A binder for this site must cover exposed aromatic and aliphatic side chains without stranding the polar groups between them, which lose their water when buried. The target is a Flavobacteriaceae protein containing an NADH:ubiquinone oxidoreductase intermediate-associated protein 30 domain, and the binder is a nanobody. All structures and binding effects here are a model's plausible guesses, not measurements.

Target: MRTLINLLFVVHCFAFAEAQQVWDDFTTGPLKQITTLKAEKIKIEQPGKNILGGTRYITYNVTENPYQQLFQLTIQKGTLISSTGFGTASSMNITYGGNRERALNMDLSRYKTIKISLKGKTNFARVYLNMWSNGANRAFWRGNRENHLPFQGSINAMGVNSKKVISIPLEQLTAKKATTDSPSAFDIADVDSVLIQFYGFPATGVNYAIDKIWVE

Starting nanobody: QVQLVESGGGSVQAGGSLRLSCAASGRTSSIDFLAWFRQAPGKERENVAVILIIINKTYYAESVKGRFTISRDNAKNTVYLQMNSLKPEDTAVYYCAALNIKKQKNQFANEFNYWGQGTQVTVSS

This is the structural model for those sequences.
Amino acid sequence: MRTLINLLFVVHCFAFAEAQQVWDDFTTGPLKQITTLKAEKIKIEQPGKNILGGTRYITYNVTENPYQQLFQLTIQKGTLISSTGFGTASSMNITYGGNRERALNMDLSRYKTIKISLKGKTNFARVYLNMWSNGANRAFWRGNRENHLPFQGSINAMGVNSKKVISIPLEQLTAKKATTDSPSAFDIADVDSVLIQFYGFPATGVNYAIDKIWVE
Amino acid sequence: QVQLVESGGGSVQAGGSLRLSCAASGRTSSIDFLAWFRQAPGKERENVAVILIIINKTYYAESVKGRFTISRDNAKNTVYLQMNSLKPEDTAVYYCAALNIKKQKNQFANEFNYWGQGTQVTVSS
């Protein structure tokens, strides 16, 4: 009787694992990139605390800048800010984990939703999520542009206490399945890397601010 | 200084068409971008369409792509918005806007320098 009660209590305690897992709260930094560049790809690696897998990898790609406007990528005081001037086409990839020694070996099977907290007014064309398990087995999610309106936005003080949370349900991922010619599959219980892309539409520039990424 | 005056707004039933015009006057040779924005009641102003004059390239909000066309007539200093297959959610005040990139106060604020007073478009179901 006592032994069974103690076992049940221990099982209930383990069932109370954290309801959310923080992937990035952007307290690791600083980062400041302000430049007037032609087409360019910038790669940034930032090891630190409160980062999934211990290191944040950023690839920032400016593909069009015909008016030679500035772009900005900053991380400061718990916020990543990405901004481009008018006419500038850009994308930003944030990657966690990788292959081999960088593999996350992360079990997401008890979670439901990936969340991205945006600060203030934001604009971008689309958000993509990609995850990989066991090499090249991919699962992905593609955001709808209507979910990220307005088409134009500002990262000014007008967003006081204004937050938007992008929700990516894990059940809505398009996951690679085993086939006769490719017998391995994406495994939500063994995720090795995560990539989040923010695409910018060049018409009016792109502005967004991110203060947290997590799963719950 | 640039002045912008919109015209062509009005009421139309869903599925109908309207053509908005924006006449530009003043120092129009310095304008790099011409755009249409709209603001529905209780919503924030949003860009609908934009034309980058120097490279002659047009862009549209996803919600209007395939239905709206921005164009301009350089000789008349006029920009147009042809709106087809109109929906009740297109109901808004439509604004013409212009940008001289060299006159920006803060290039990261996504702000056009010159604005018209707006024209009402109402689409009934």

Numbering runs sequentially along each chain. Mutations are always in the nanobody, and each round modifies the best design so far, the incumbent.

## Round 1

Problem: CDR2's Val50 touches target Ala203. In CDR3, Phe108 lies against target Leu70, Phe71, Gln72 and Ser83, and Phe112 against target Phe86 and Thr204. Could isoleucine, asparagine and lysine, respectively, give a tighter hold?

Solution: No, the predicted hold is far looser, and no reliable pose emerges. Trading aromatic rings for polar groups probably sacrifices nonpolar packing.

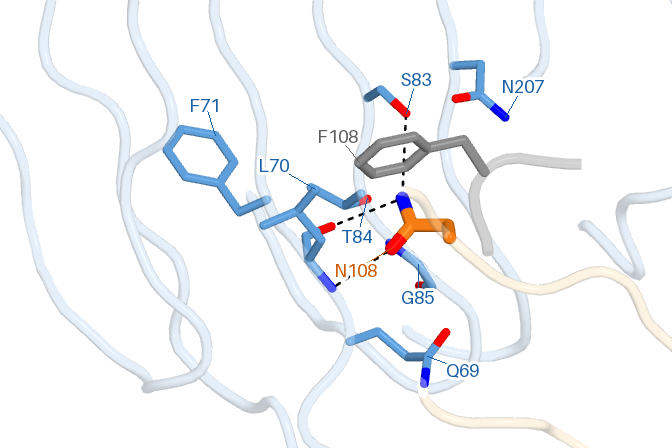
Asparagine in place of Phe108 near target Leu70, Phe71 and Ser83, with the old side chain gray, the new orange and target residues blue. Each close-up shows one of several predicted models, with close polar atoms joined by dashes; a bond that most other predictions lack is treated as absent in the text.

## Round 2

Problem: CDR2's Ile54 touches target Tyr67, while CDR3's Gln107 hydrogen-bonds to target Leu70's backbone. With threonine and tyrosine there, respectively, and leucine in place of Phe108, will the variant bind worse?

Solution: Yes, it is predicted to bind worse, with uncertain placement. Leucine may fill the ring's space poorly, though any of the mutations could be responsible.

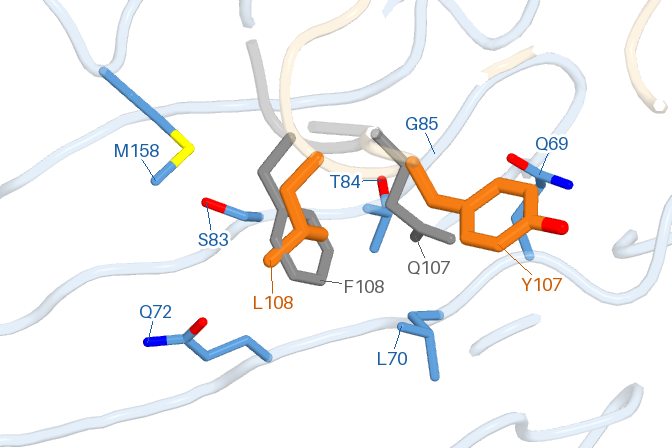
Leucine in place of Phe108 and tyrosine in place of Gln107, near target Gln69, Leu70 and Ser83.

## Round 3

Problem: CDR1's Phe33 contacts target Tyr67 and Phe86, and CDR2's Leu52 shares that tyrosine. Would binding be better or worse with valine and glutamine, respectively, plus leucine in place of Phe108?

Solution: Worse, the model suggests, without settling on a pose. Smaller or more polar side chains may cover the target's rings less well.

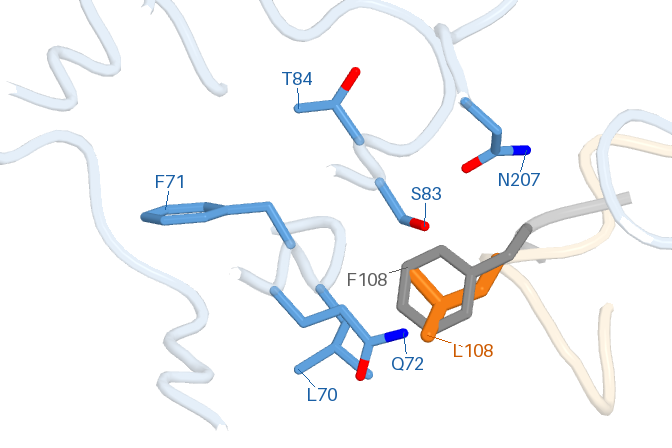
Leucine in place of Phe108, near target Leu70, Phe71 and Gln72.

## Round 4

Problem: CDR3's Gln104 only grazes target Gln69 and Phe86. Is valine there, with leucine in place of Phe33 and tryptophan in place of Phe108, a gain or a loss?

Solution: A predicted gain, giving a new incumbent. Val104 settles against target Phe86, Leu33 touches target Tyr67 and Ala203, and Trp108 reaches target Thr84 while keeping a backbone hydrogen bond to target Asn207. The pose shifts: binder Asp32 gains a backbone hydrogen bond to target Tyr67, and framework Glu44 loses its salt bridge to target Lys121. Better nonpolar coverage plausibly helps, but the mutations share the credit.

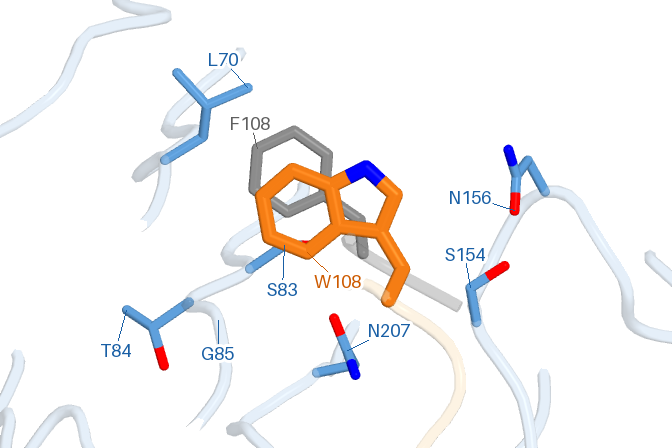
Tryptophan in place of Phe108, near target Leu70, Ser83, Thr84 and Asn207.

## Round 5

Problem: CDR2's Tyr59 hydrogen-bonds to target Glu64 and rests on target Phe201 and Pro202. In CDR3, Asn110 bonds to target Gly153's backbone, and Glu111 skims target Phe86 and Gln152. Predict how glycine, arginine and leucine, respectively, affect complex formation.

Solution: Complex formation is predicted to be strongly disfavoured, with no dependable pose. Glycine removes a well-packed ring, and arginine may be too bulky.

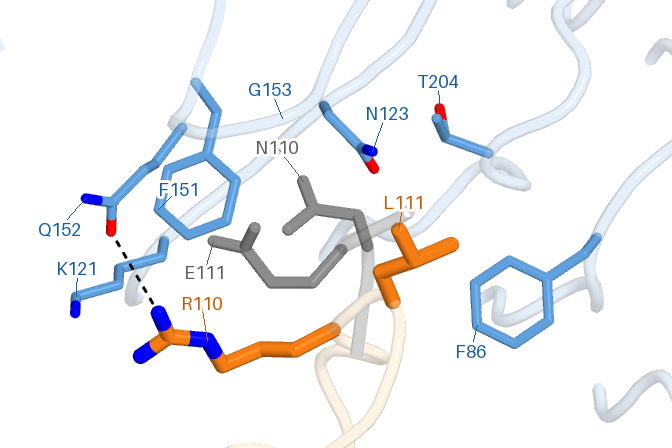
Arginine in place of Asn110 and leucine in place of Glu111, near target Phe86, Gln152 and Gly153.

## Round 6

Problem: Phe112 now touches target Ala203 and Thr204. With tyrosine there and phenylalanine in place of Tyr59, does the variant retain less affinity than the incumbent?

Solution: No, it is predicted to hold more, and it takes over. Tyr112 hydrogen-bonds to target Ala203's backbone and touches target Phe86. Phe59 gives up the bond to target Glu64 but keeps its packing and adds target Ala89. A hydroxyl may be more useful at 112 than at 59, although neither mutation is tested alone.

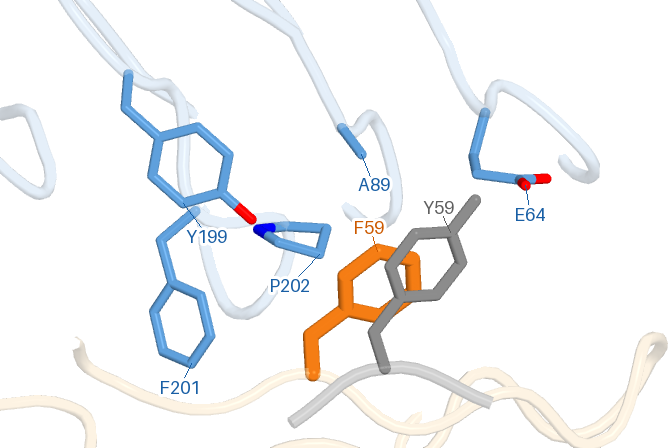
Phenylalanine in place of Tyr59, near target Glu64, Ala89, Phe201 and Pro202.

## Round 7

Problem: Val104 touches target Phe86, and Asn110 lies against target Thr204. Could isoleucine and tryptophan, respectively, tighten the hold?

Solution: No, a much looser hold is expected. Ile104 keeps its contact and Trp110 meets target Phe86, Gln152 and Gly153, but the binder shifts, and its Leu33 leaves target Tyr67 and Ala203. The added bulk may dislodge a better arrangement.

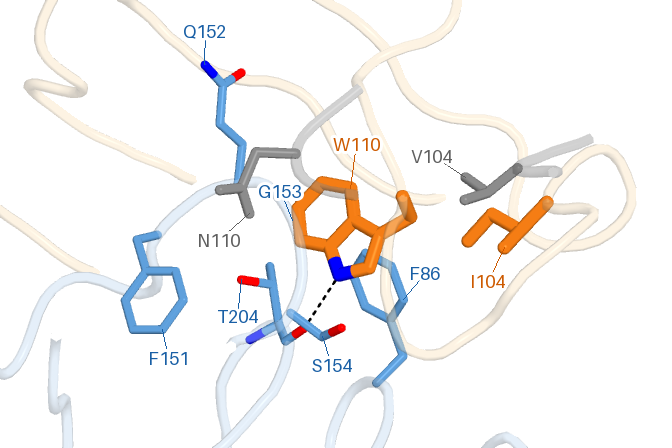
Tryptophan in place of Asn110 and isoleucine in place of Val104, near target Phe86 and Gln152, with the old binder laid onto the new pose.

## Round 8

Problem: CDR1's Asp32 contacts target Tyr67, and Val50 sits against target Phe201 and Ala203. With isoleucine and phenylalanine, respectively, will the variant bind worse?

Solution: Yes, far worse by prediction, and its position is unresolved. A ring may not fit where valine does.

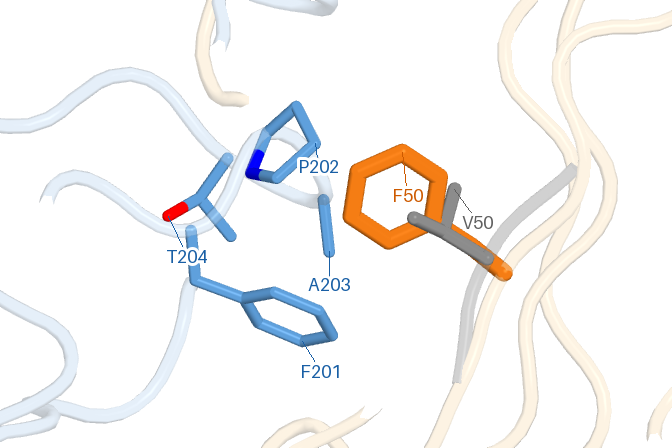
Phenylalanine in place of Val50, near target Phe201 and Ala203, with the variant laid onto the earlier design's pose.

## Round 9

Problem: Leu52 nestles among target Pro66, Tyr67, Gly87 and Pro202. Would binding be better or worse with tryptophan there and phenylalanine in place of Asn110, beside target Thr204?

Solution: Much worse, according to the model, which finds no convincing pose. Either large ring could crowd the interface.

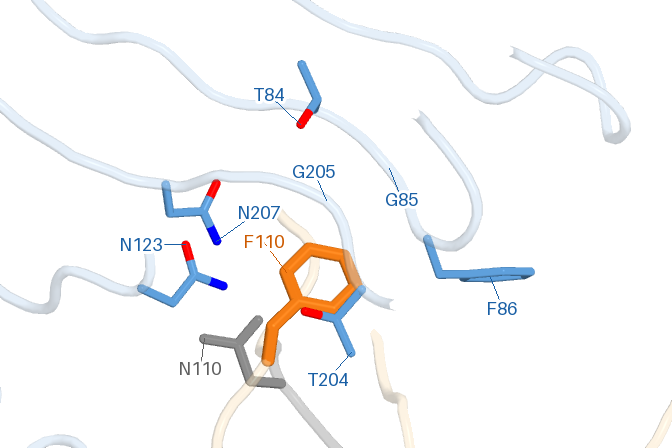
Phenylalanine in place of Asn110, near target Phe86, Asn123 and Thr204.

## Round 10

Problem: CDR3's Ile101 touches target Tyr67 and Phe86. Is proline there a gain or a loss, together with isoleucine in place of Val50 and tyrosine in place of Phe59, both beside target Phe201?

Solution: Seemingly a large loss in predicted binding, with no trustworthy pose. Earlier incumbents tolerate Tyr59, so suspicion falls more on proline distorting CDR3 or isoleucine crowding position 50.

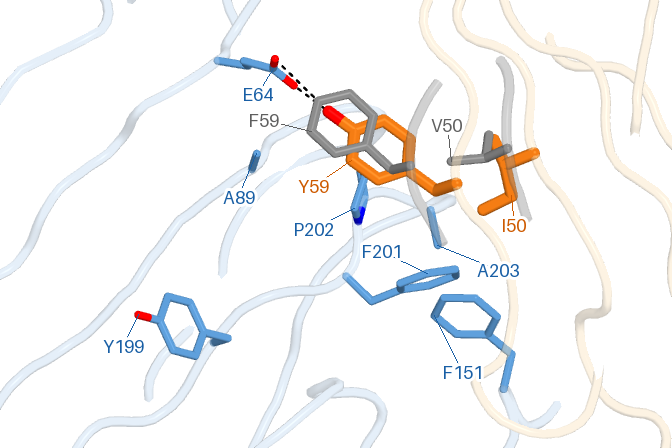
Tyrosine in place of Phe59 and isoleucine in place of Val50, near target Glu64, Phe201 and Ala203.

## Round 11

Problem: CDR2's Ile53 and Ile54 both make backbone hydrogen bonds to target Tyr67, and Ile54 also leans on it and target Pro66. Predict how valine and lysine, respectively, affect complex formation.

Solution: Complex formation is predicted to be favoured, and this becomes the incumbent. Those contacts survive, and Lys54 adds a hydrogen bond to target Pro66's backbone. Lysine probably suits this spot because its long stem packs while its tip donates a bond, though valine may contribute.

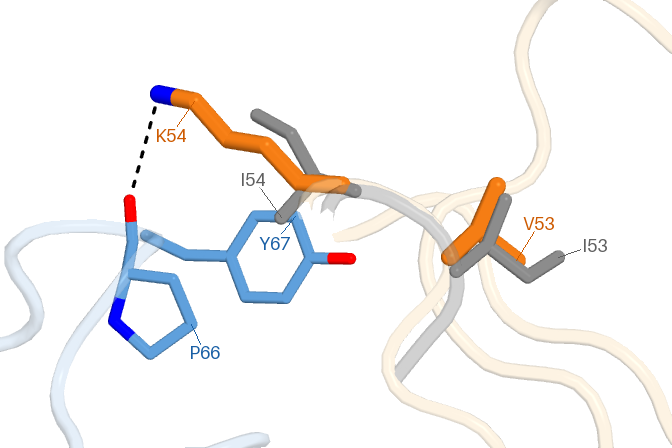
Lysine in place of Ile54 and valine in place of Ile53, beside target Pro66 and Tyr67.

## Round 12

Problem: Val104 touches target Phe86, CDR3's Ala109 barely reaches it, and Asn110 now hydrogen-bonds to target Asn123. With leucine in place of Val104 and tryptophan at both 109 and 110, does the variant retain less affinity?

Solution: Yes, far less is predicted. Leu104 keeps its contact, but both new tryptophans merely brush the target. The bond to target Asn123 disappears, as does Trp108's packing against target Asn207. The rings apparently find no pocket.

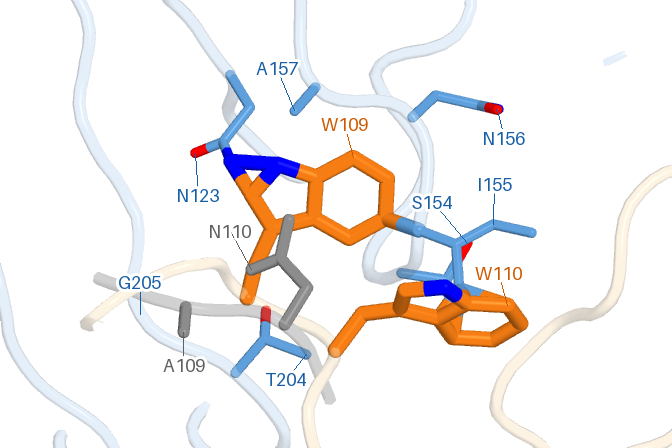
Tryptophan in place of Asn110 and Ala109, near target Asn123, Asn156 and Thr204, with the old binder laid onto the new pose.

## Round 13

Problem: CDR1's Ser29 has no lasting target contact, whereas CDR3's Leu99 touches target Phe86. Could glycine and valine, respectively, give a tighter hold?

Solution: No, the modelled hold is looser. Gly29 stays clear and Val99 still meets target Phe86, while binder Gln107 stops packing against target Leu70. These contacts explain little.

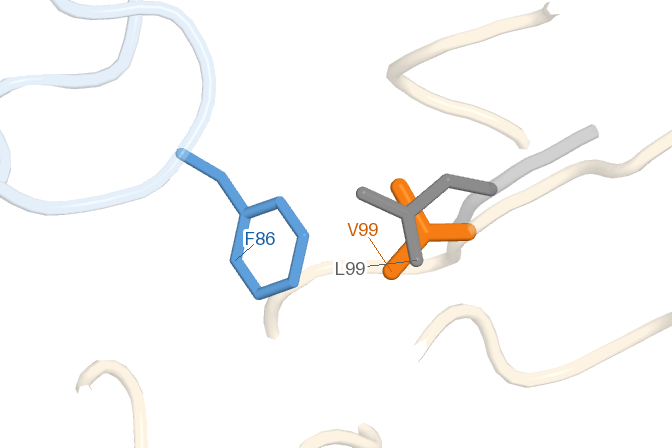
Valine in place of Leu99, beside target Phe86.

## Round 14

Problem: CDR2's Thr58 makes no consistent target contact, and Gln107 touches target Leu70 and bonds to its backbone. With proline and serine, respectively, will the variant bind worse?

Solution: No, about equally by prediction, so the incumbent stays. Pro58 remains clear. In a shifted pose, Ser107 hydrogen-bonds to target Gly205 and Asn207, while Trp108 loses packing against target Ser83 and Asn207. Gains and losses may cancel.

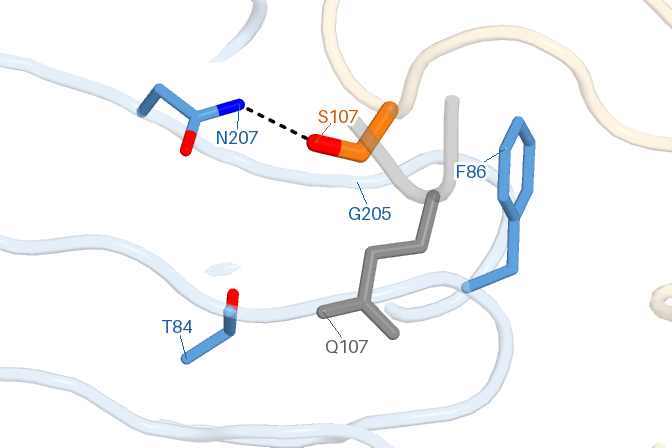
Serine in place of Gln107, near target Gly205 and Asn207, with the old binder laid onto the new pose.

## What the target wants

The best design combines the mutations from rounds 4, 6 and 11. It is predicted to bind far better than the start, with moderate confidence in its interface.

Final nanobody: QVQLVESGGGSVQAGGSLRLSCAASGRTSSIDLLAWFRQAPGKERENVAVILVKINKTFYAESVKGRFTISRDNAKNTVYLQMNSLKPEDTAVYYCAALNIKKVKNQWANEYNYWGQGTQVTVSS

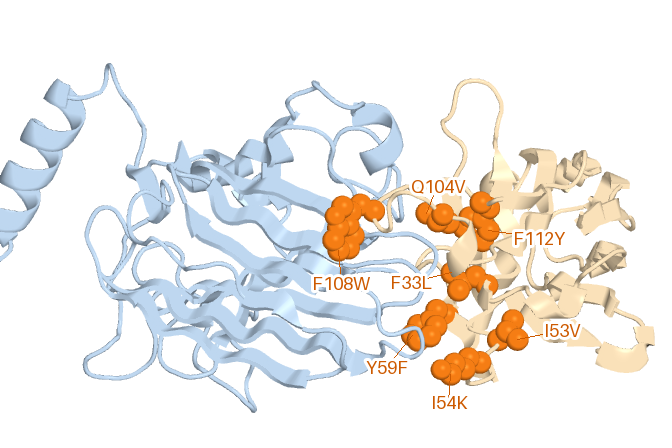
The final complex, target pale blue and binder pale orange, with side chains that differ from the start as orange spheres.

The predictions favour aliphatic side chains around target Tyr67 and Phe86, supplied by binder Leu33, Leu99, Ile101 and Val104. They favour aromatics at particular spots: Trp108 against target Ser83, Thr84 and Asn207, Phe59 against target Phe201 and Pro202, and Tyr112 bonding to target Ala203. CDR2 pairs backbone hydrogen bonds to target Tyr67 with Leu52 and Lys54 against target Pro66.

Since mutations always come in groups, individual blame is uncertain. Still, the predictions argue against shrinking position 108, stripping the ring from 59 or 112, enlarging Val50, or replacing the small, polar Asn110 with something bulky.